# Designing a minibinder against a Bacteroidaceae sigma-70 factor

Target, a sigma-70 family RNA polymerase sigma factor from Bacteroidaceae (possibly a single domain): MTDHTLLHRLHEGDAEAFSILYDQYSGKLYSFILKISNNNQYLAEDITQNVFLRVWEMHHEIDVNKSFQSFLSTMAKNMLLNHFKHQMVEFLYQENLASRPMASNSV

Starting minibinder, 87 residues: NSNKSPVEELMEKLKSLVKAGKKLGLSDEEILEKADAKSKAAVNNIFKAGGYDDGEEKEKLNEKMSKKLLKELRKFVKKLLEIAKKQ

The two are predicted to dock like this:
């Protein structure tokens, strides 16, 4: 089954086509995220799953004439960026707690 | 799974840089300039890993994502400087 045929079927809401595309692309996407995240297996699984959940949510909007690999890569990199932003927010929260006056920390 | 990500390590290094800069009497702008340089050095390789994309589009996308991450890291350092003023 060619990618064009599978993407066209996915665009029409075909769950079997979605499953085939997941099987074809998820392993490489997982490995990519694993390398970027310094072998964080939980994050690699989570982002891989969320990318494909998003693919399913927006299947009507998928451009069947463009590289599916590039589409997945863009989504994964945006989700990684968002993950890094959340890490920064959590870091700042902990730093702010450590800097608060004693009355707040002693309770 | 066991090691901090490159961004987590960078956050710790940026905290240390802010602390050292304040002890040395550097201005906020001087600290930000040094932090930007350190962030740029660390970020240049983050999105290159894995080889998932090929060609010039990969390089443009990685540059775009790196610019976005650098903007967020600069905001992060500004907030670290604000917290340091409280103590």
């Amino acid at each position: 089954m060619t990618d064009h045929t599978l993407l066209h079927r996915l665009h029409e809401g075909d769950a079997e086509a979605f499953s085939i595309l997941y099987d074809q692309y998820s392993g490489k996407l997982y490995s990519f995220i694993l390398k970027i995240s310094n072998n964080n297996q939980y994050l690699a699984e989570d982002i891989t799953q969320n990318v494909f959940l998003r693919v399913w949510e927006m299947h009507h909007e998928i451009d069947v004439n463009k590289s599916f690999q590039s589409f997945l890569s863009t989504m994964a990199k945006n989700m990684l960026l968002n993950h890094f932003k959340h890490q920064m927010v959590e870091f700042l929260y902990q730093e702010n707690l450590a800097s608060r006056p004693m009355a707040s920390n002693s309770v | 799974n066991s090691n901090k990500s490159p961004v987590e390590e960078l956050m710790e290094k940026l905290k240390s840089l802010v602390k050292a800069g304040k002890k040395l009497g550097l201005s906020d702008e001087e600290i930000l300039e040094k932090a930007d340089a350190k962030s740029k050095a660390a970020v240049n390789n983050i999105f290159k890993a894995g080889g998932y994309d090929d060609g010039e589009e990969k390089e443009k996308l990685n540059e775009k994502m790196s610019k976005k991450l650098l903007k967020e890291l600069r905001k992060f350092v500004k907030k670290l400087l604000e917290i340091a003023k409280k103590q």

The site is mostly helical. The binder's first and third helices lie along target Leu81, Phe84, Met88, Phe91 and Leu92, a hydrophobic strip flanked by Lys77, Asn78 and Glu95. The loop after the binder's second helix reaches target Phe32 and Ser73, while its N-terminus lies near target Asn38.

All structures and changes in binding here are computed, not measured. Each round edits the incumbent, the best design so far.

## The area around target Phe84 and the edges of the site

Round 1 changes binder Val7 to Ile and Phe47 to Trp. Once these edits are introduced, the design becomes a tighter binder in the prediction. Ile7 keeps valine's contact with target Phe84. Phe47 rested against target Lys77, and the larger indole also reaches Leu80 and Phe84. Elsewhere, binder Lys68 gains a hydrogen bond to target Asn78. Fuller hydrophobic burial is a plausible cause, though neither edit can be credited alone. Both enter the incumbent.

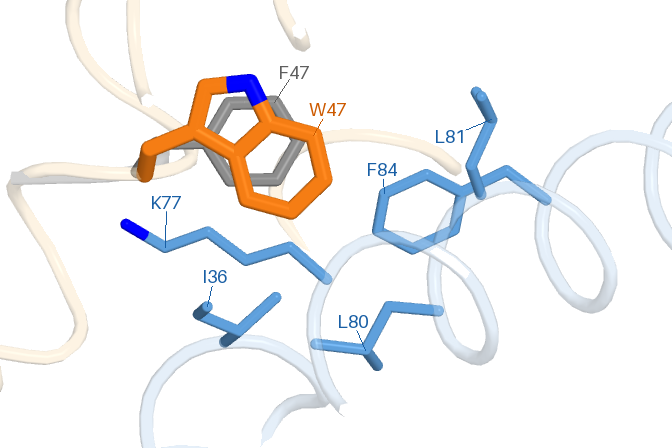
Phe47 to Trp, with the old side chain gray, the new one orange, and target residues including Lys77, Leu80 and Phe84 blue. These views use one predicted model apiece and draw its polar contacts as dashes; the text follows the consensus of the predictions, so the two can differ.

Round 2 changes Ser2 to Tyr and Ser5 to Arg. For this binder, the pair is predicted to hinder binding. Position 2 loses its backbone hydrogen bond to target Asn38, and Arg5 only grazes target Ser37, where serine sat closely. Binder Lys68 also loses its bond to target Asn78. Bulky residues may fit this loop poorly, and both serines stay.

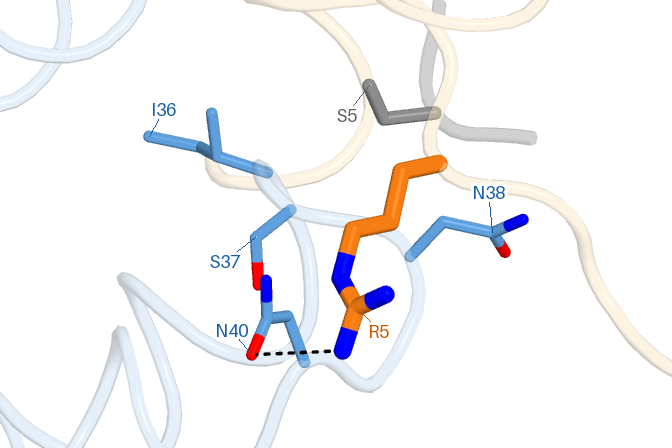
Ser5 to Arg, near target Ser37, Asn38 and Asn40.

In round 3, with binder Pro6 to Met and Ile83 to His in the sequence, predicted affinity is lower. Met6 gains packing and a backbone hydrogen bond with target Ile36, which proline hardly reached. However, His83 gives up isoleucine's contacts with target Glu95 and Asn96, and the binder docks differently. Neither edit is kept.

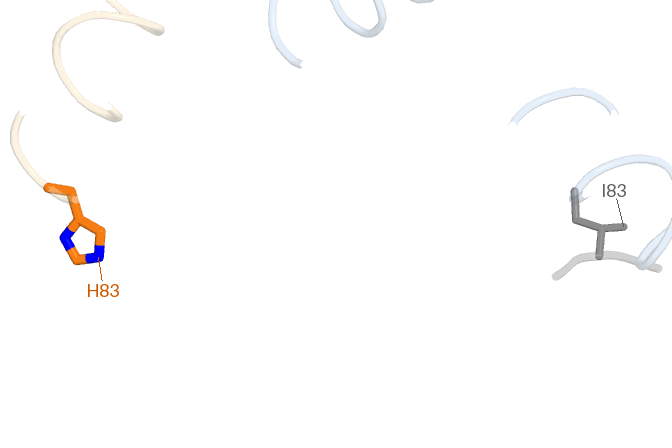
Ile83 to His, with the old binder overlaid on the new pose.

Round 4, binder Lys68 to Gln and Leu69 to Ile, is expected to weaken binding. Gln68 still meets target Leu81 but lacks the hydrogen bond to Asn78, perhaps because it is shorter than lysine. Ile69 keeps leucine's partners, target Leu81 and Phe84, while binder Trp47 loses touch with Phe84. The incumbent stands.

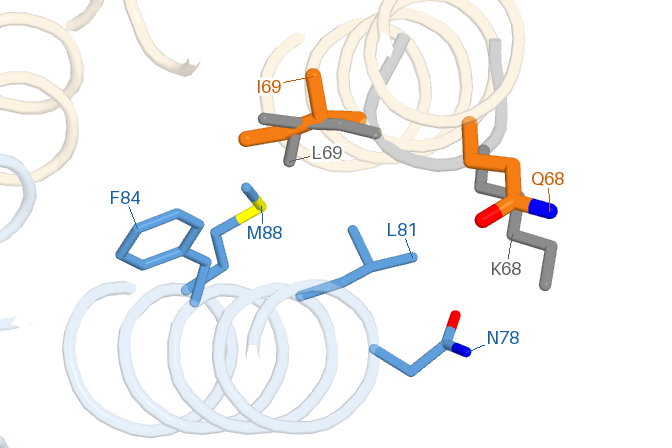
Leu69 to Ile and Lys68 to Gln, facing target Asn78, Leu81 and Phe84.

Round 5 introduces Glu12 to Asp and Trp47 to Phe, and the modelled binder becomes neither appreciably tighter nor weaker. Asp12 falls away from target Phe91. The pose shifts, and Phe47 keeps target Lys77 while trading Leu80 and Phe84 for Phe32 and Ala76. The new packing may offset the losses. The edits are dropped.

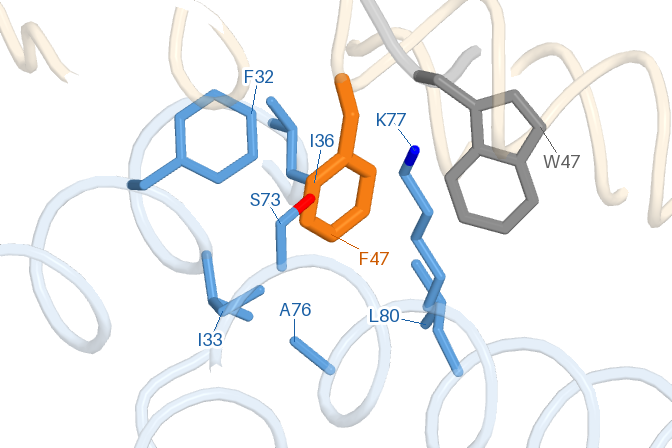
Trp47 to Phe, among target Phe32, Ala76, Lys77 and Leu80.

## The rim at target Lys35 and the patch around Phe32

Round 6 changes Ile46 to Leu and Ala49 to Leu. For this binder, the pair is computed to be roughly binding-neutral. Leu46 keeps target Phe84 and adds Ile36, but binder Trp47 loses Phe84. Leu49, like alanine, only brushes target Lys35. Packing seems merely redistributed, and the incumbent stays.

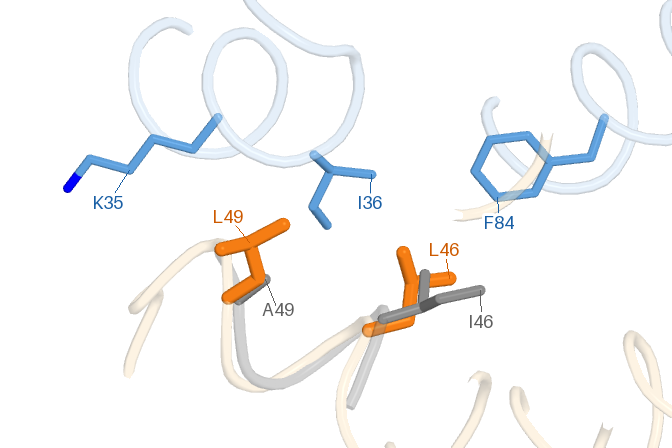
Ile46 to Leu and Ala49 to Leu, beside target Lys35, Ile36 and Phe84.

In round 7, once binder Ala49 to Val and Glu57 to Phe are in place, predicted affinity is essentially unchanged. Valine firms up the contact with target Lys35, while Phe57 loses glutamate's faint contact with target Ser70. Leaning on a flexible lysine probably earns little. Neither edit is retained.

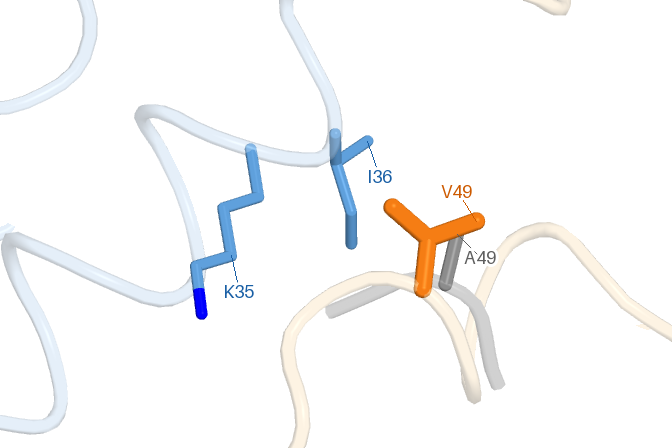
Ala49 to Val, near target Lys35 and Ile36.

Round 8, binder Tyr52 to Phe and Asp54 to Gln, is expected to leave binding about as is. The ring still lies against target Lys28, Leu29, Phe32, Gln69 and Ser73 and adds Leu72, suggesting that the hydroxyl is dispensable. Position 54 stays at the fringe of target Gln69. The incumbent holds.

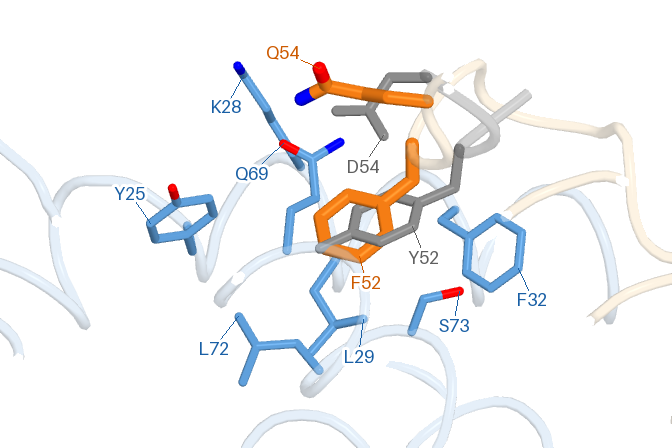
Tyr52 to Phe and Asp54 to Gln, with target Leu29, Phe32, Gln69 and Leu72.

Round 9 brings Ala49 to Trp and Glu72 to Val, leaving the binder neither clearly tighter nor weaker in the prediction. Even tryptophan only skims target Phe32 and Lys35. Val72 meets target Lys85 and Met88 as glutamate did, so the charge there may matter little. Both edits are set aside.

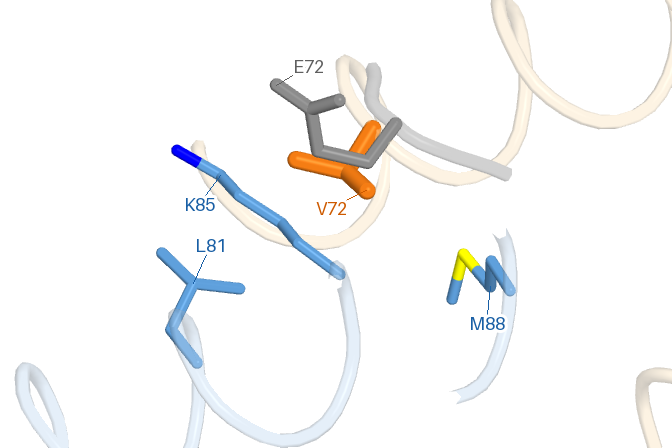
Glu72 to Val, facing target Leu81, Lys85 and Met88.

## The polar flanks and neighboring positions

Round 10 changes Lys15 to Ser and Leu61 to Ile. For this binder, the pair is predicted to help binding. Ser15 stays against target Phe91 and hydrogen-bonds to Glu95, whose salt bridge passes from binder Lys15 to Lys19. Position 61 moves from target Ser73, Thr74 and Lys77 to Ser70. The small serine may allow a better polar network around Glu95, but the two edits' effects cannot be separated. Both join the incumbent.

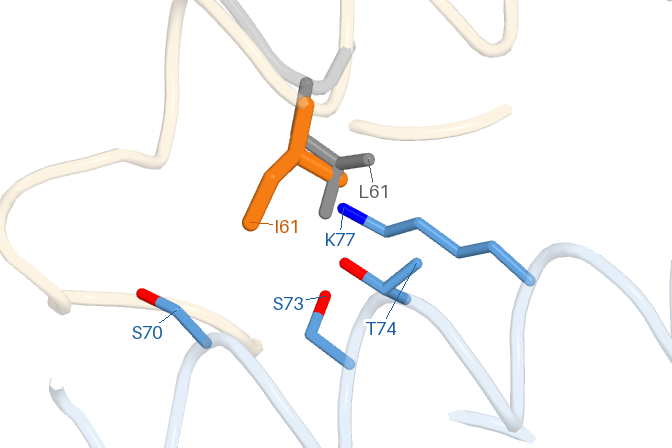
Leu61 to Ile, near target Ser70, Ser73, Thr74 and Lys77.

In round 11, with binder Tyr52 to Phe and Arg74 to Glu in the sequence, computed affinity is about the same. Phe52 adds target Tyr25 and Leu72 and a backbone hydrogen bond to Gln69, without evident benefit. Position 74 makes no lasting target contact with either charge. The incumbent remains.

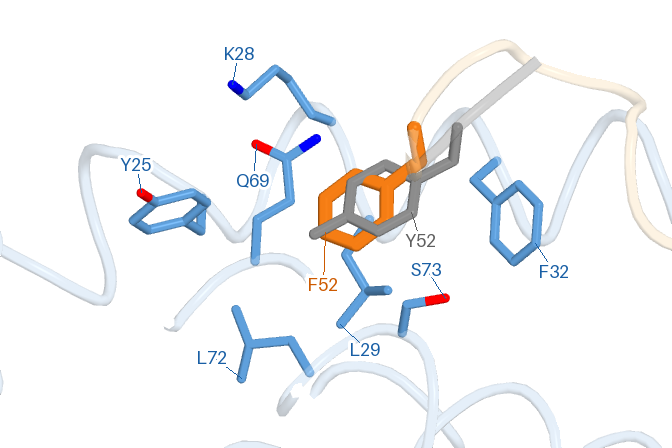
Tyr52 to Phe, among target Tyr25, Phe32, Gln69 and Leu72.

Round 12, binder Ala49 to Glu and Leu81 to Ile, is expected to leave binding much as it is. Position 49 still scarcely reaches target Lys35, and binder position 81 stays out of the interface, consistent with the lack of effect. Neither edit is kept.

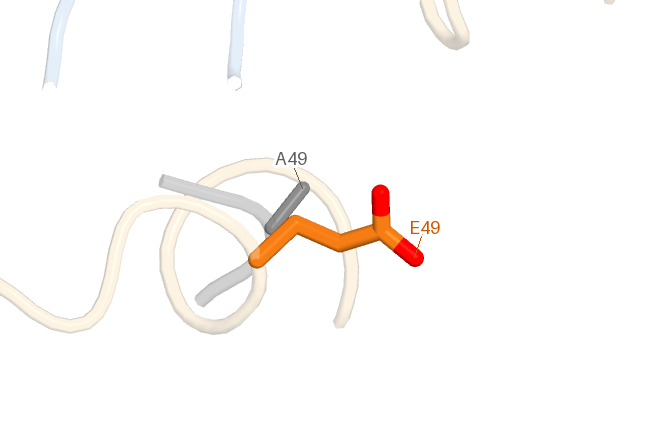
Ala49 to Glu, with no target residue close enough to draw.

Round 13 introduces Ser5 to Arg and Gly50 to Phe, and the design becomes a weaker binder in the model. Phe50 settles on target Phe32, which glycine only approached, but Arg5 loses target Ser37. Binder Ile61, Met65 and Lys68 also let go of target Ser70, Thr74 and Asn78, respectively. Added bulk may disturb the third helix's seating. Both edits are discarded.

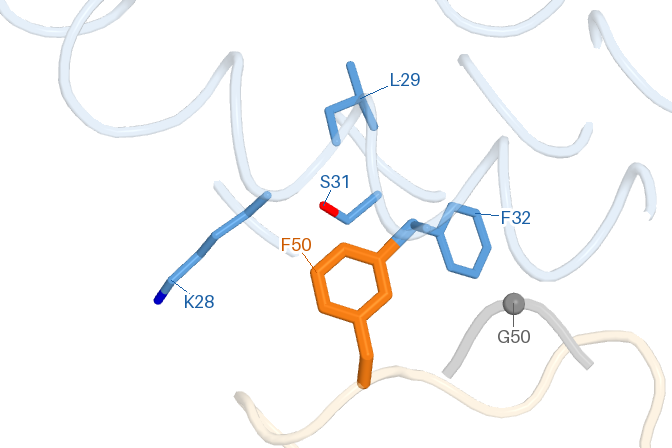
Gly50 to Phe, near target Lys28, Leu29, Ser31 and Phe32, with the old binder overlaid on the new pose.

Round 14 changes Tyr52 to Phe and Asp53 to Glu. For this binder, the pair is predicted to be about binding-neutral. Phe52 again adds target Leu72, and Glu53 keeps the hydrogen bond to target Ser73 while gaining a salt bridge with Lys77. Such a bridge may barely repay the cost of desolvating and ordering its partners. The incumbent stands.

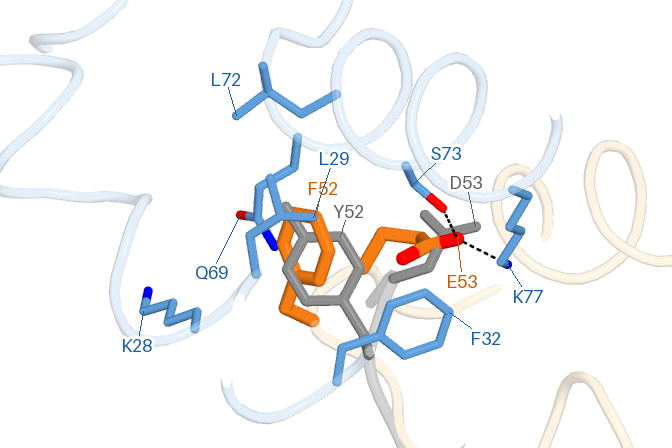
Tyr52 to Phe and Asp53 to Glu, with target Phe32, Leu72, Ser73 and Lys77.

## Along the target helix from Thr74 to Ser99

In round 15, once binder Glu8 to Asp and Phe76 to Leu are in the sequence, modelled affinity is lower. Asp8 preserves the hydrogen bond to target Gln87. Leu76 keeps target Met88 and Leu92 but misses Phe91, so lost aromatic packing may be the cost, though Asp8 could contribute. Neither is retained.

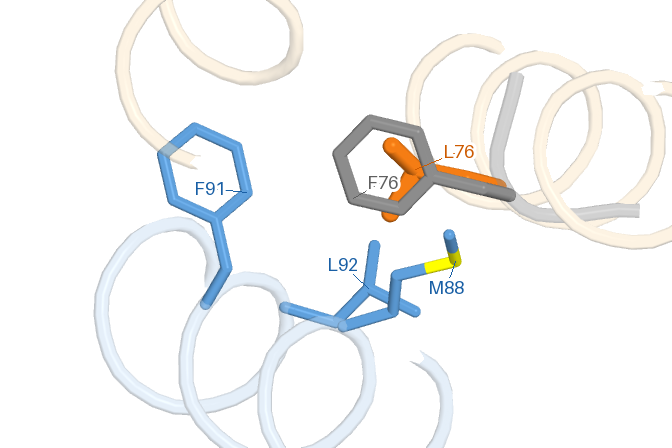
Phe76 to Leu, against target Met88, Phe91 and Leu92.

Round 16, binder Lys68 to Met and Leu69 to Val, is expected to weaken binding. Methionine still covers target Leu81 but has no amine to bond with Asn78. The shorter Val69 keeps target Phe84 and loses Leu81, and binder Trp47 slips off Phe84. Both polar and hydrophobic losses may count. The incumbent holds.

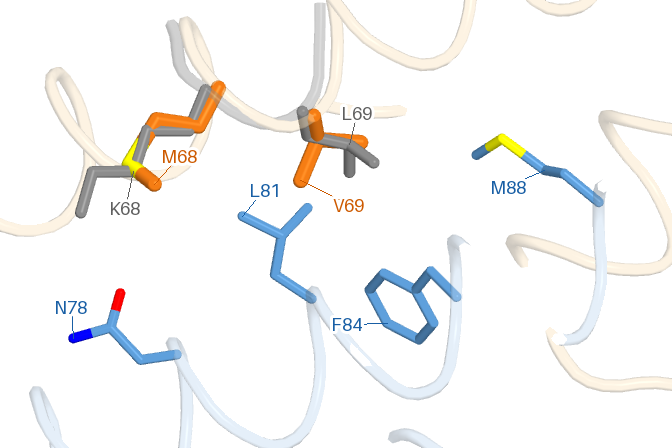
Leu69 to Val and Lys68 to Met, facing target Asn78, Leu81 and Phe84.

Round 17 introduces Trp47 to Phe and Ile61 to Asp, and the binder is predicted to become weaker. Phe47 no longer reaches target Leu80. Asp61 leaves target Ser70 for a hydrogen bond to Thr74 and a salt bridge with Lys77, while binder Met65 loses Thr74. Since Phe47 is tolerated in round 5, partly burying a charge at 61 is a possible cause, although that round has a different background and pose. The edits are dropped.

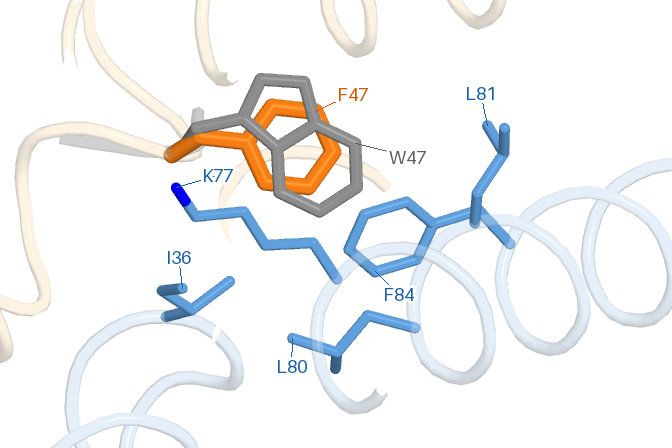
Trp47 to Phe, near target Lys77, Leu80 and Phe84.

Round 18 changes Pro6 to Glu and Glu8 to Asp. For this binder, the pair hinders predicted binding. Glu6 loses proline's slight contact with target Ile36, Asp8 still bonds to target Gln87, and binder Leu80 parts from target Phe91. These small changes do not clearly explain the result. The incumbent stays.

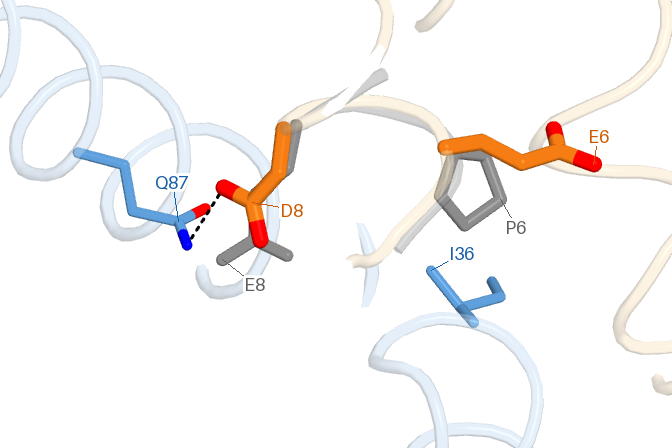
Glu8 to Asp and Pro6 to Glu, with target Ile36 and Gln87.

In round 19, with binder Glu12 to Asp and Ile83 to Lys in place, computed affinity is lower. Asp12 loses target Phe91, and Lys83 abandons target Leu92, Glu95 and Asn96. The pose shifts, and binder Gln87 leaves target Ser99. Together with rounds 3 and 5, this points tentatively to lost hydrophobic packing at position 83. Neither edit is kept.

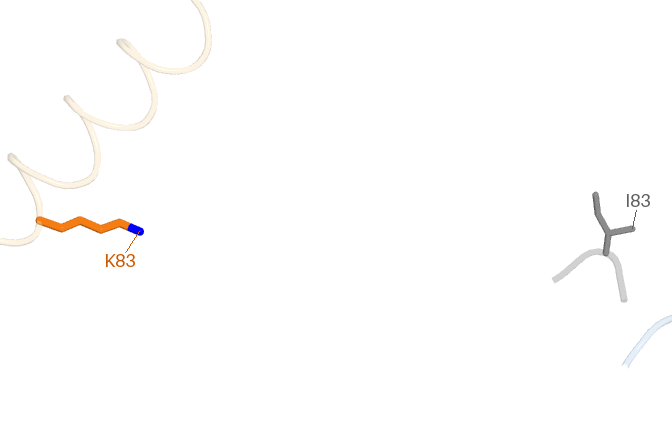
Ile83 to Lys, with the old binder overlaid on the new pose.

## The whole interface

The best design comes from round 10 and carries Val7 to Ile, Lys15 to Ser, Phe47 to Trp and Leu61 to Ile. It is predicted to bind far better than the start, with a confidently modelled interface.

Final sequence: NSNKSPIEELMEKLSSLVKAGKKLGLSDEEILEKADAKSKAAVNNIWKAGGYDDGEEKEKINEKMSKKLLKELRKFVKKLLEIAKKQ

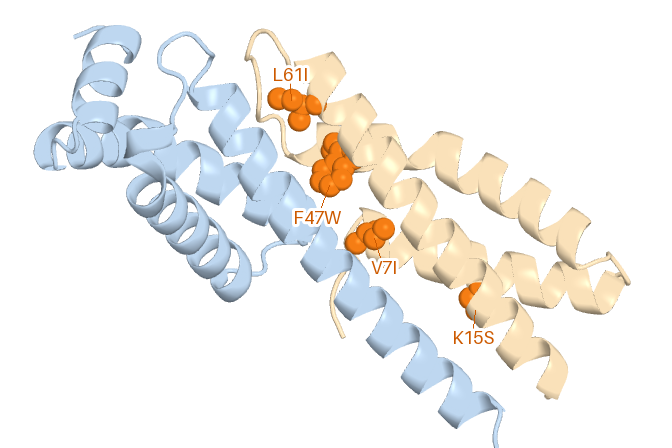
The final complex, with the target pale blue, the binder pale orange and side chains that differ from the start as orange spheres.

The predictions favor broad hydrophobic cover of the target strip: binder Ile7, Ile46, Trp47 and Leu69 around target Phe84, binder Met11 and Phe76 across target Met88 and Phe91, and binder Leu80 and Ile83 by target Leu92. On the flanks they favor polar partners, with binder Lys68 bonding to target Asn78 and binder Ser15 and Lys19 engaging target Glu95. Either Tyr or Phe serves at binder position 52, and position 49 accepts varied side chains without gain.

Because the edits come in pairs, individual preferences remain inferences. On the binder, the predictions disfavor Arg at 5, Asp at 8 or 61, smaller or beta-branched residues at 69, a smaller residue at 76, polar residues at 83, and changes that cost Lys68 its hydrogen bond. They favor preserving the core packing over adding an isolated salt bridge or rim contact.